# Substitutions in a nanobody against a Sulfitobacter Hpt domain

Target, an Hpt domain-containing protein from an uncultured Sulfitobacter species: MKEPLEAAPEQSAVKAFSRMAPATVAEMLTIFPEEKLVDLVRKYVTDTSERLAKITEAGAAHDAKTIGEQAHSIKGSSLVLGFTDMAELARALEHRAREGQPCDDIISQIRSELADLVTCL

Starting nanobody: QVQLQESGGGLVQAGGSLRLSCAAAGRTDDIASYGWFRQAPGKEREFVGTMLWMFDDIYYADSVKGRFIISRDNAKNTVYLQMNSLKPEDTAVYYCAAGDAEEESPVLFDYWGQGTQVTVSS

Folding the sequences together gives this model.
Amino acid sequence: MKEPLEAAPEQSAVKAFSRMAPATVAEMLTIFPEEKLVDLVRKYVTDTSERLAKITEAGAAHDAKTIGEQAHSIKGSSLVLGFTDMAELARALEHRAREGQPCDDIISQIRSELADLVTCL
Amino acid sequence: QVQLQESGGGLVQAGGSLRLSCAAAGRTDDIASYGWFRQAPGKEREFVGTMLWMFDDIYYADSVKGRFIISRDNAKNTVYLQMNSLKPEDTAVYYCAAGDAEEESPVLFDYWGQGTQVTVSS
């Protein structure tokens, strides 16, 4: 009979961890069980989706200040969980918004990165 | 840089309560996480609880769940650990930890306080 640890996290959850910085995953797993880390990633996805919706509205309203604030928040949450590619995109968005530069292509890249992460859950 | 200072430790009888404070000073704008840890003499440092501020998430070690409560006062840049129903096994030096959301250092806890002693007598 197999031992109890054969039922590791779902394959999609394991794929999500591979998008995180390895040092971050290692540190988090010393504190949180895998199921809790999956829960945190799901909270991140929900939070980031809500911020992207606000960014979309702010874009239509020509509200660069709101875009920058939301991008700053996405950068912070991405760094906490070690989603470094998303953090780089969010940093670039924050910078472009602050400079009054076009944001649509970076917003699309952030949306695509988030969609890819969702497929790993 | 962030400096953390714990306070509120002391001697208390079993069944009693204490509240620890962790005051953060310095560059506190980007703090993303707080944690409480403890170390009893001759033992390894043990996780007590975390507050991941950006996710409104608080998580406790099983040994303290239901007895300890983490909270935060944003105006004072202070995190608290309310410890209720204390047991002799809770005797330890308690450490506050914090991490910021800096790009170069995406780790959960970068900064540590000096600790405050909690002694629970039977």

The site is mostly helical. The nanobody's CDR2 lies against the target's Leu40, Tyr44, Ser77, Val80 and Leu81, beside the positively charged Lys36 and Lys43, and reaches Phe32 and Pro33 in a loop. CDR3 meets the target's Glu27, Met28, Ile31, Leu79 and Arg91.

All structures and outcomes here are computed predictions, and real binding may differ. Residues are numbered sequentially along each chain, not by an antibody scheme. Every substitution is in the nanobody, and each variant is made from and compared with the template, the best design so far.

## D57S + E103D

The variant D57S + E103D ranks worse than the starting design. Asp57 in CDR2 forms salt bridges with the target's Lys36 and Lys43, which neutral serine cannot replace. In CDR3, Glu103 pairs with the target's Arg91, but the shorter aspartate does not. Either loss could be responsible.

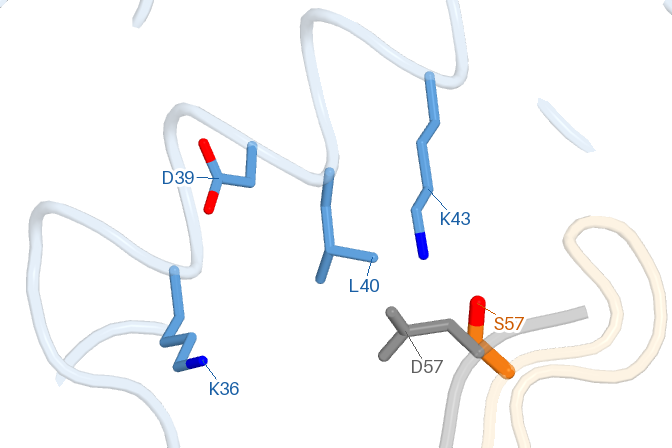
D57S near the target's Lys36, Asp39, Leu40 and Lys43, with the old side chain gray, the new one orange and target residues blue. Only one of the repeated predictions is pictured each time, with dashes for its possible hydrogen bonds; the discussion ignores those that don't recur across predictions.

## L52V + L108P

L52V + L108P ranks far worse. In the template, Leu52 in CDR2 rests on the target's Leu40, while Leu108 in CDR3 covers the target's Met28 and Phe32 and hydrogen-bonds through its backbone to Glu27. Valine has less reach, and proline lacks a backbone NH. The variant has no reliable binding pose, so these explanations remain tentative.

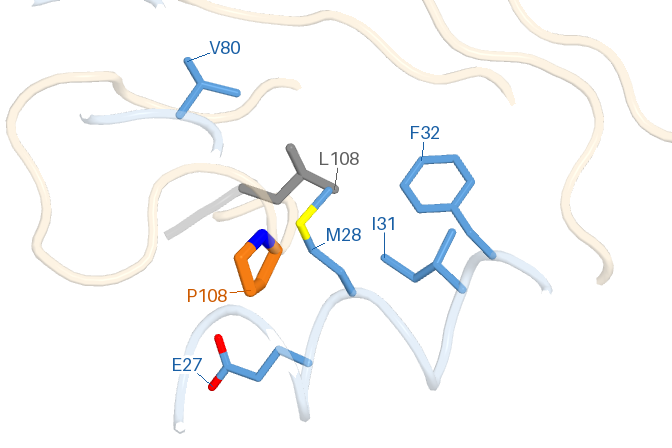
L108P beside the target's Glu27, Met28, Ile31 and Phe32.

## E104A + V107A

With E104A + V107A, the ranking is essentially unchanged. Of these CDR3 residues, Glu104 has no stable contact and Val107 only brushes the target's Glu27. The alanines are similarly peripheral, suggesting that the original side chains contribute little.

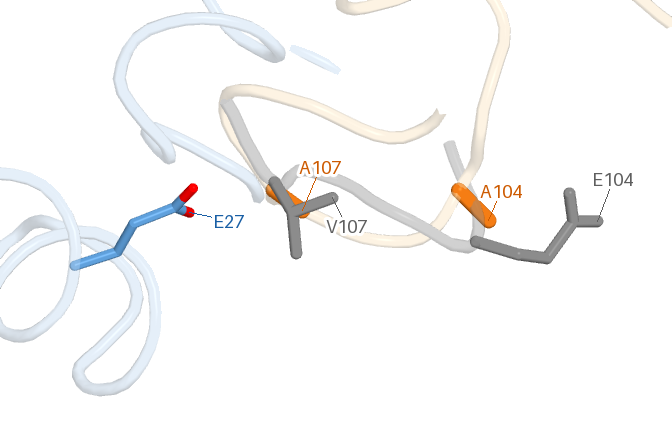
V107A and E104A, shown with the target's Glu27.

## Y59S + E103Y

Y59S + E103Y is inferior by the score. The ring of Tyr59 in CDR2 lies against the target's Phe32, Pro33 and Lys36; serine offers only a hydrogen bond to Lys36. Tyr103 gives up the salt bridge to the target's Arg91. New contacts from the nanobody's Pro106 to the target's Ala23 and Thr24 apparently cannot compensate.

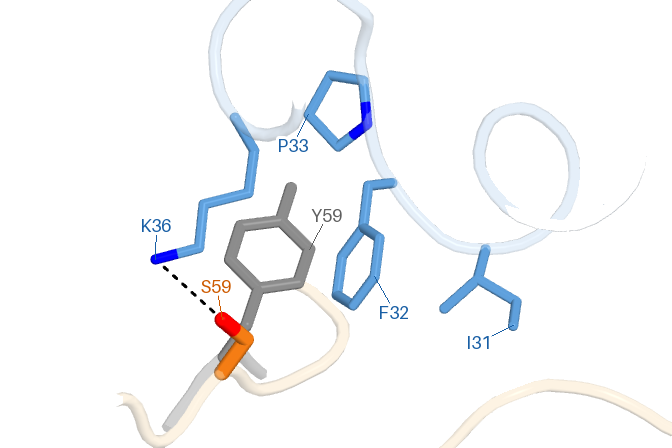
Y59S beside the target's Phe32, Pro33 and Lys36.

## Y59I

Y59I alone is predicted to bind more weakly. Isoleucine touches the target's Phe32 and Leu40 but leaves Pro33 and Lys36, and the nanobody's Asp57 loses its salt bridge to Lys36. Hydrophobicity seems insufficient here: a flat ring probably fits the loop better and may help organize the neighboring charges.

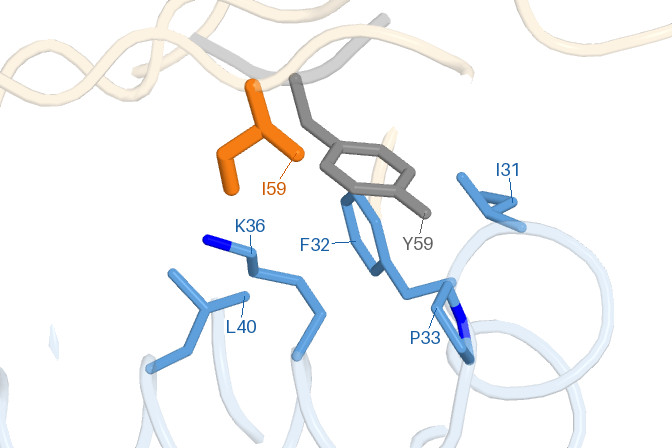
Y59I among the target's Phe32, Pro33, Lys36 and Leu40.

## L52D + V107I

The pair L52D + V107I ranks far worse. No dependable pose emerges for comparison. Aspartate would put a charge where Leu52 meets the target's nonpolar Leu40, at a cost in desolvation. That is a likelier cause than the conservative change at peripheral position 107, although the two are not separated.

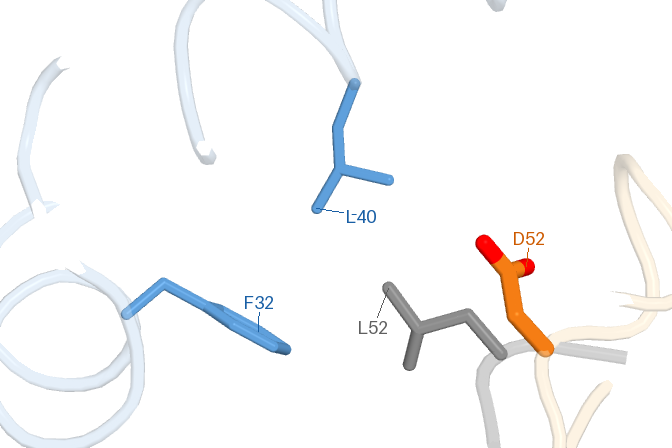
L52D near the target's Phe32 and Leu40.

## D57N

The single substitution D57N ranks worse. Asparagine is about the size of aspartate and still lies against the target's Leu40, but the salt bridges to Lys36 and Lys43 disappear. This points to the value of negative charge at position 57, even with the target's Asp39 nearby.

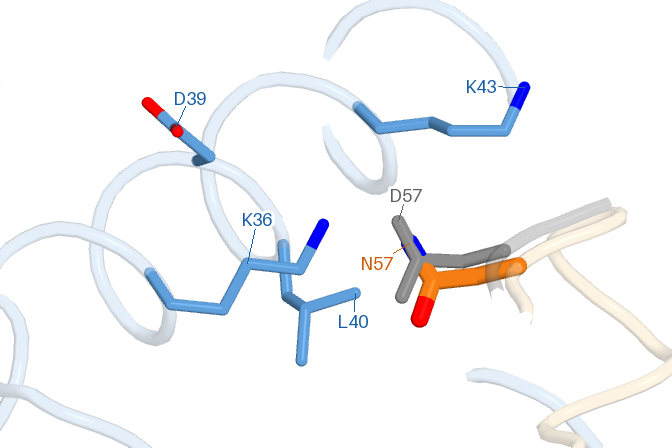
D57N with the target's Lys36, Asp39, Leu40 and Lys43.

## M54S + F109H

For M54S + F109H, the prediction is weaker binding. Met54 in CDR2 stretches across the target's Ser73, Gly76 and Ser77, whereas serine reaches only Ser77, hydrogen-bonding to its backbone. In CDR3, His109 lacks the packing of Phe109 against the target's Ile31. The nanobody's Asp57 also loses its salt bridge to the target's Lys43. Reduced nonpolar coverage at either position may explain the result.

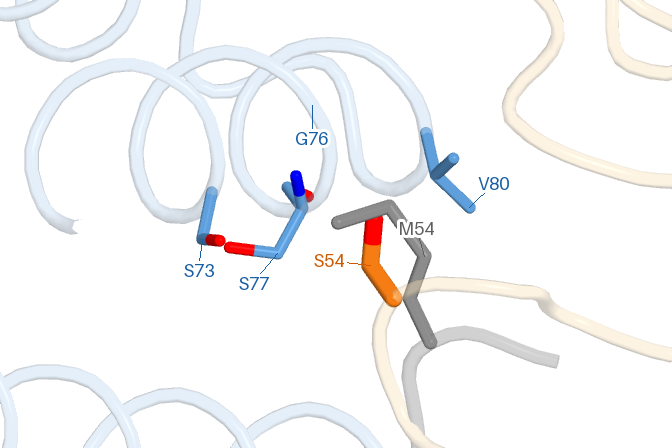
M54S beside the target's Ser73, Gly76, Ser77 and Val80.

## A32S + F55L

A32S + F55L ranks better and becomes the template. Position 32, in CDR1, only grazes the target's Val80 with either side chain. Leu55 in CDR2 keeps the contacts of phenylalanine with the target's Tyr44 and Leu81 but gives up those with Lys43, Ser77 and Val80. The nanobody's Pro106 and Phe109 also lose backbone hydrogen bonds. Leucine may fit more comfortably, but the contacts alone do not explain the gain.

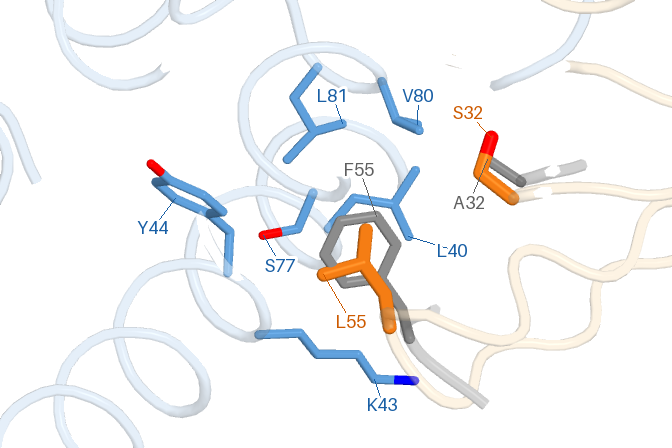
F55L and A32S, shown with the target's Lys43, Tyr44, Ser77, Val80 and Leu81.

## W53P

W53P is predicted to bind more tightly and is carried forward. Neither tryptophan nor proline holds a steady contact from this CDR2 position. Elsewhere, the nanobody's Ser32 settles against the target's Val80, and Met54 regains contact with the target's Ser77. Since proline restricts the backbone, the benefit may come from shaping the loop that presents these neighbors.

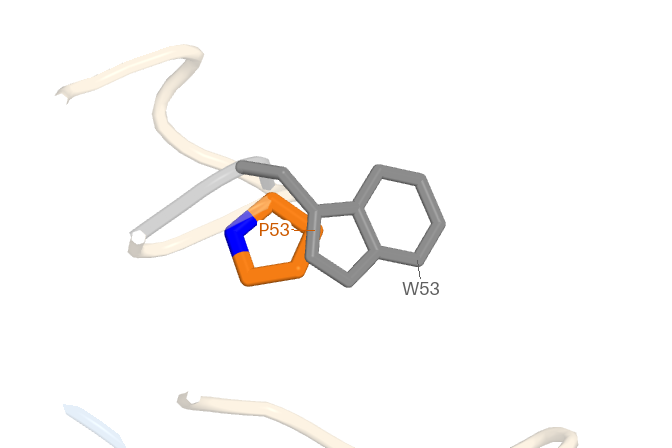
W53P, with no target residue close enough to be drawn.

## D57E + F109W

D57E + F109W ranks about level with the template, which is retained. Glu57 keeps the salt bridge to the target's Lys36 but not to Lys43, and Trp109 lies against the target's Ile31 as phenylalanine does. Preserving the negative charge and the aromatic character seems sufficient, with no evident benefit from extra size.

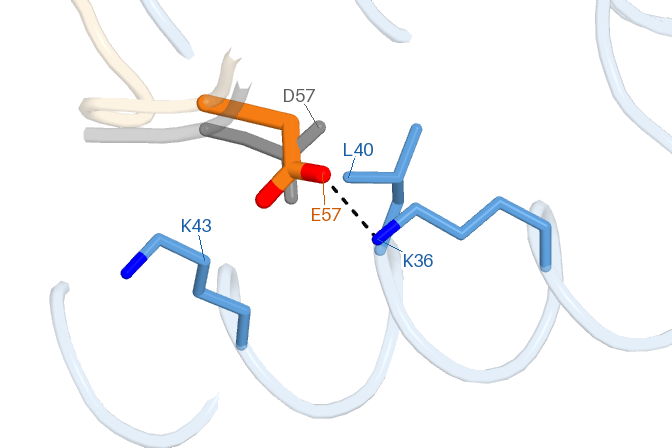
D57E near the target's Lys36, Leu40 and Lys43.

## S32G + A101V

S32G + A101V is superior by the score and becomes the new template. Ala101 in CDR3 touches the target's Leu79, and branched valine extends that contact to Val80, while the nanobody's Gly32 draws back from Val80. The backbone of Leu55 also gains a hydrogen bond to the target's Lys43. Fuller coverage of the nonpolar patch by valine is a plausible cause, but glycine may contribute.

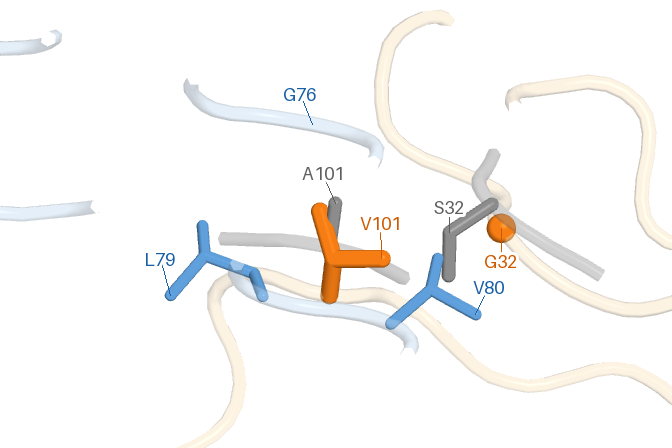
A101V and S32G, shown with the target's Gly76, Leu79 and Val80.

## L55F + L108Y

The variant L55F + L108Y ranks worse. Phe55 adds contact with the target's Val80, and Tyr108 hydrogen-bonds to that residue's backbone while still meeting Glu27 and Met28. However, the nanobody backbone at positions 55 and 56 loses its hydrogen bonds to the target's Lys43. The larger rings may gain contact at the cost of displacing CDR2.

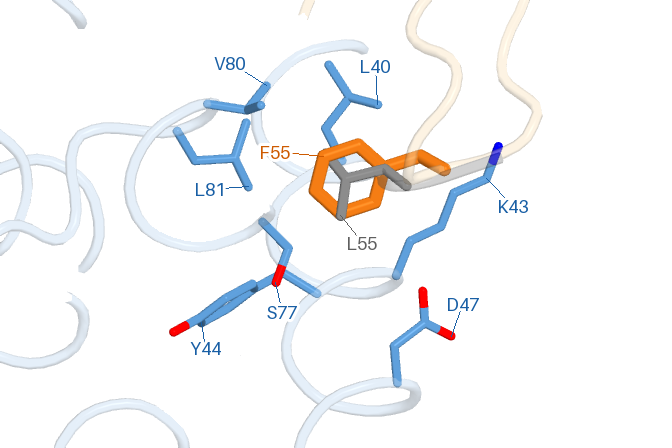
L55F among the target's Lys43, Tyr44, Ser77, Val80 and Leu81.

## D56W + V101F

Weaker binding is predicted for D56W + V101F. In CDR2, Trp56 keeps the backbone hydrogen bond of Asp56 to the target's Lys43, and Phe101 covers the same target residues as valine, Leu79 and Val80. The added bulk thus finds no new partners, while Leu55 loses its backbone hydrogen bond to the target's Lys43. Crowding at either position is possible.

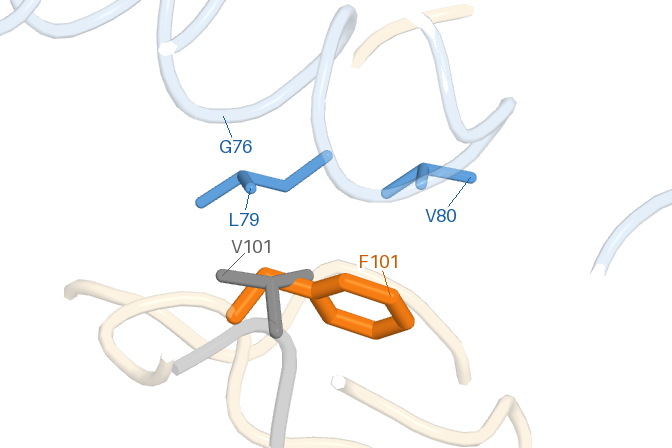
V101F beside the target's Gly76, Leu79 and Val80.

## L55F + E102D

L55F + E102D is inferior by the score. Phenylalanine again touches more of the target, and positions 55 and 56 again lose their backbone hydrogen bonds to its Lys43. In this template, Glu102 is the CDR3 residue paired with the target's Arg91, and the shorter aspartate loses that salt bridge. The repeated pattern favors leucine at 55, although it is never tested alone.

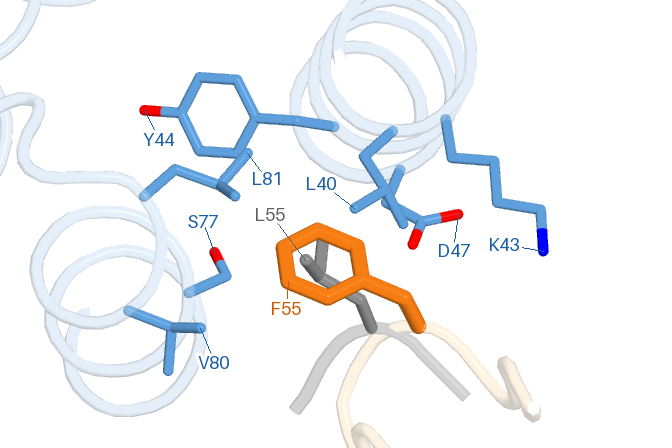
L55F with the target's Lys43, Tyr44, Ser77, Val80 and Leu81.

## D30R + D56N

D30R + D56N makes no clear difference to the ranking and is not adopted. Position 30 in CDR1 has no lasting contact with either charge. Asn56 preserves the hydrogen bond to the target's Lys43, as expected for a bond made by the backbone. Glu102 loses its salt bridge to the target's Arg91 without an evident penalty, so that pairing may be dispensable.

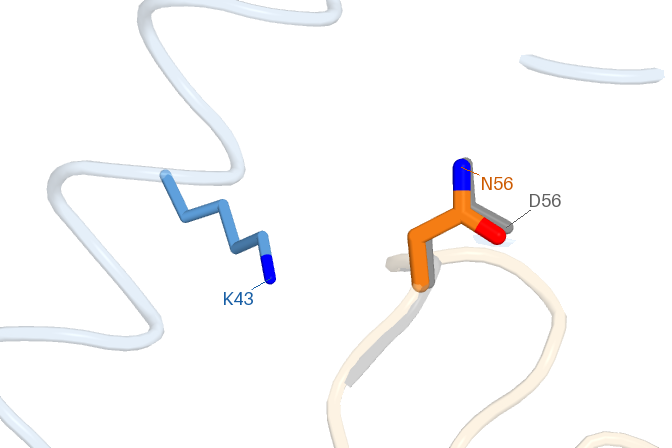
D56N beside the target's Lys43.

## L108I

L108I ranks about the same, leaving the template in place. Isoleucine still lies against the target's Glu27 and Met28 and takes over contact with Ile31 from the nanobody's Phe109. The backbone hydrogen bonds from position 108 to the target's Glu27 and from Leu55 to its Lys43 are lost. Comparable nonpolar coverage appears to be enough.

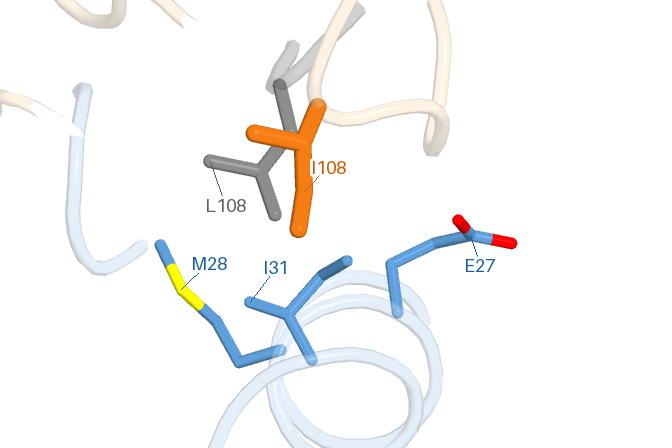
L108I near the target's Glu27, Met28 and Ile31.

## L108P

On its own, L108P is predicted to bind more weakly. Proline cannot donate the hydrogen bond to the target's Glu27 and no longer reaches Met28, and Leu55 loses its bond to the target's Lys43. Isoleucine tolerates the loss of those same hydrogen bonds, so reduced packing or an altered backbone is the likelier cause. The milder setback than with L52V + L108P hints that L52V also hurts, though the templates differ.

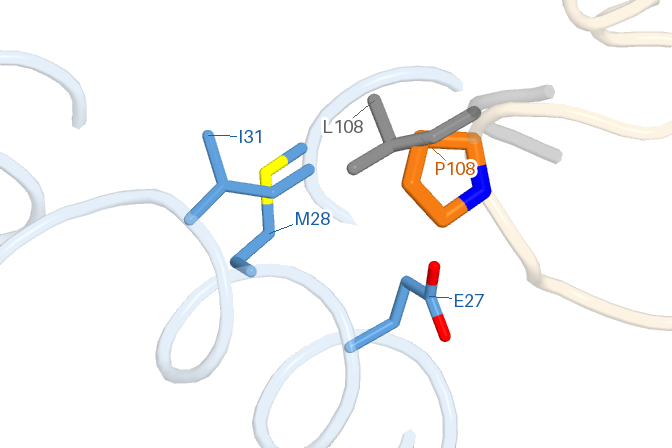
L108P near the target's Glu27, Met28 and Ile31.

## The resulting design

The best design is the template established by S32G + A101V. It carries A32G + W53P + F55L + A101V relative to the start, ranks far better than the start, and has a confidently predicted interface.

Final nanobody: QVQLQESGGGLVQAGGSLRLSCAAAGRTDDIGSYGWFRQAPGKEREFVGTMLPMLDDIYYADSVKGRFIISRDNAKNTVYLQMNSLKPEDTAVYYCAAGDVEEESPVLFDYWGQGTQVTVSS

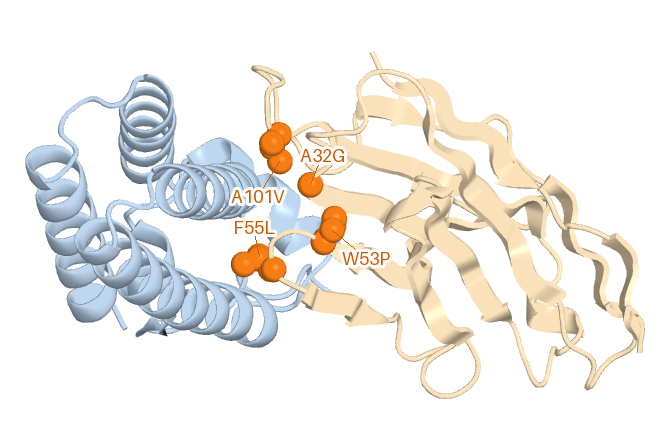
The whole final complex, with the target pale blue, the nanobody pale orange and the side chains that differ from the start as orange spheres.

## What this target wants from a binder

The predictions favor moderately sized nonpolar side chains against the target's helices. In CDR2, these are Leu52 on the target's Phe32 and Leu40, Met54 on its Gly76, Ser77 and Val80, and Leu55 on its Tyr44 and Leu81. In CDR3, Val101 covers the target's Leu79 and Val80, and leucine or isoleucine at 108 covers its Glu27 and Met28. Several of these preferences rest on paired substitutions and are correspondingly less certain.

Aromatic residues are favored near the target's Ile31–Pro33 stretch: tyrosine at 59 and phenylalanine or tryptophan at 109, with framework Phe37 and Phe47 also meeting the target's Ile31. Position 57 prefers a negative charge facing the target's Lys36 and Lys43. Glutamate in CDR3 can reach the target's Arg91, though that bridge seems less essential. Proline at 53 helps without steadily touching the target.

The predictions argue against neutralizing position 57, replacing Tyr59 with a small or aliphatic residue, and putting proline at 108. More tentatively, they disfavor shortening or charging Leu52, small polar residues at 54, and phenylalanine at 55 or 101, where a larger side chain does not bring a better ranking.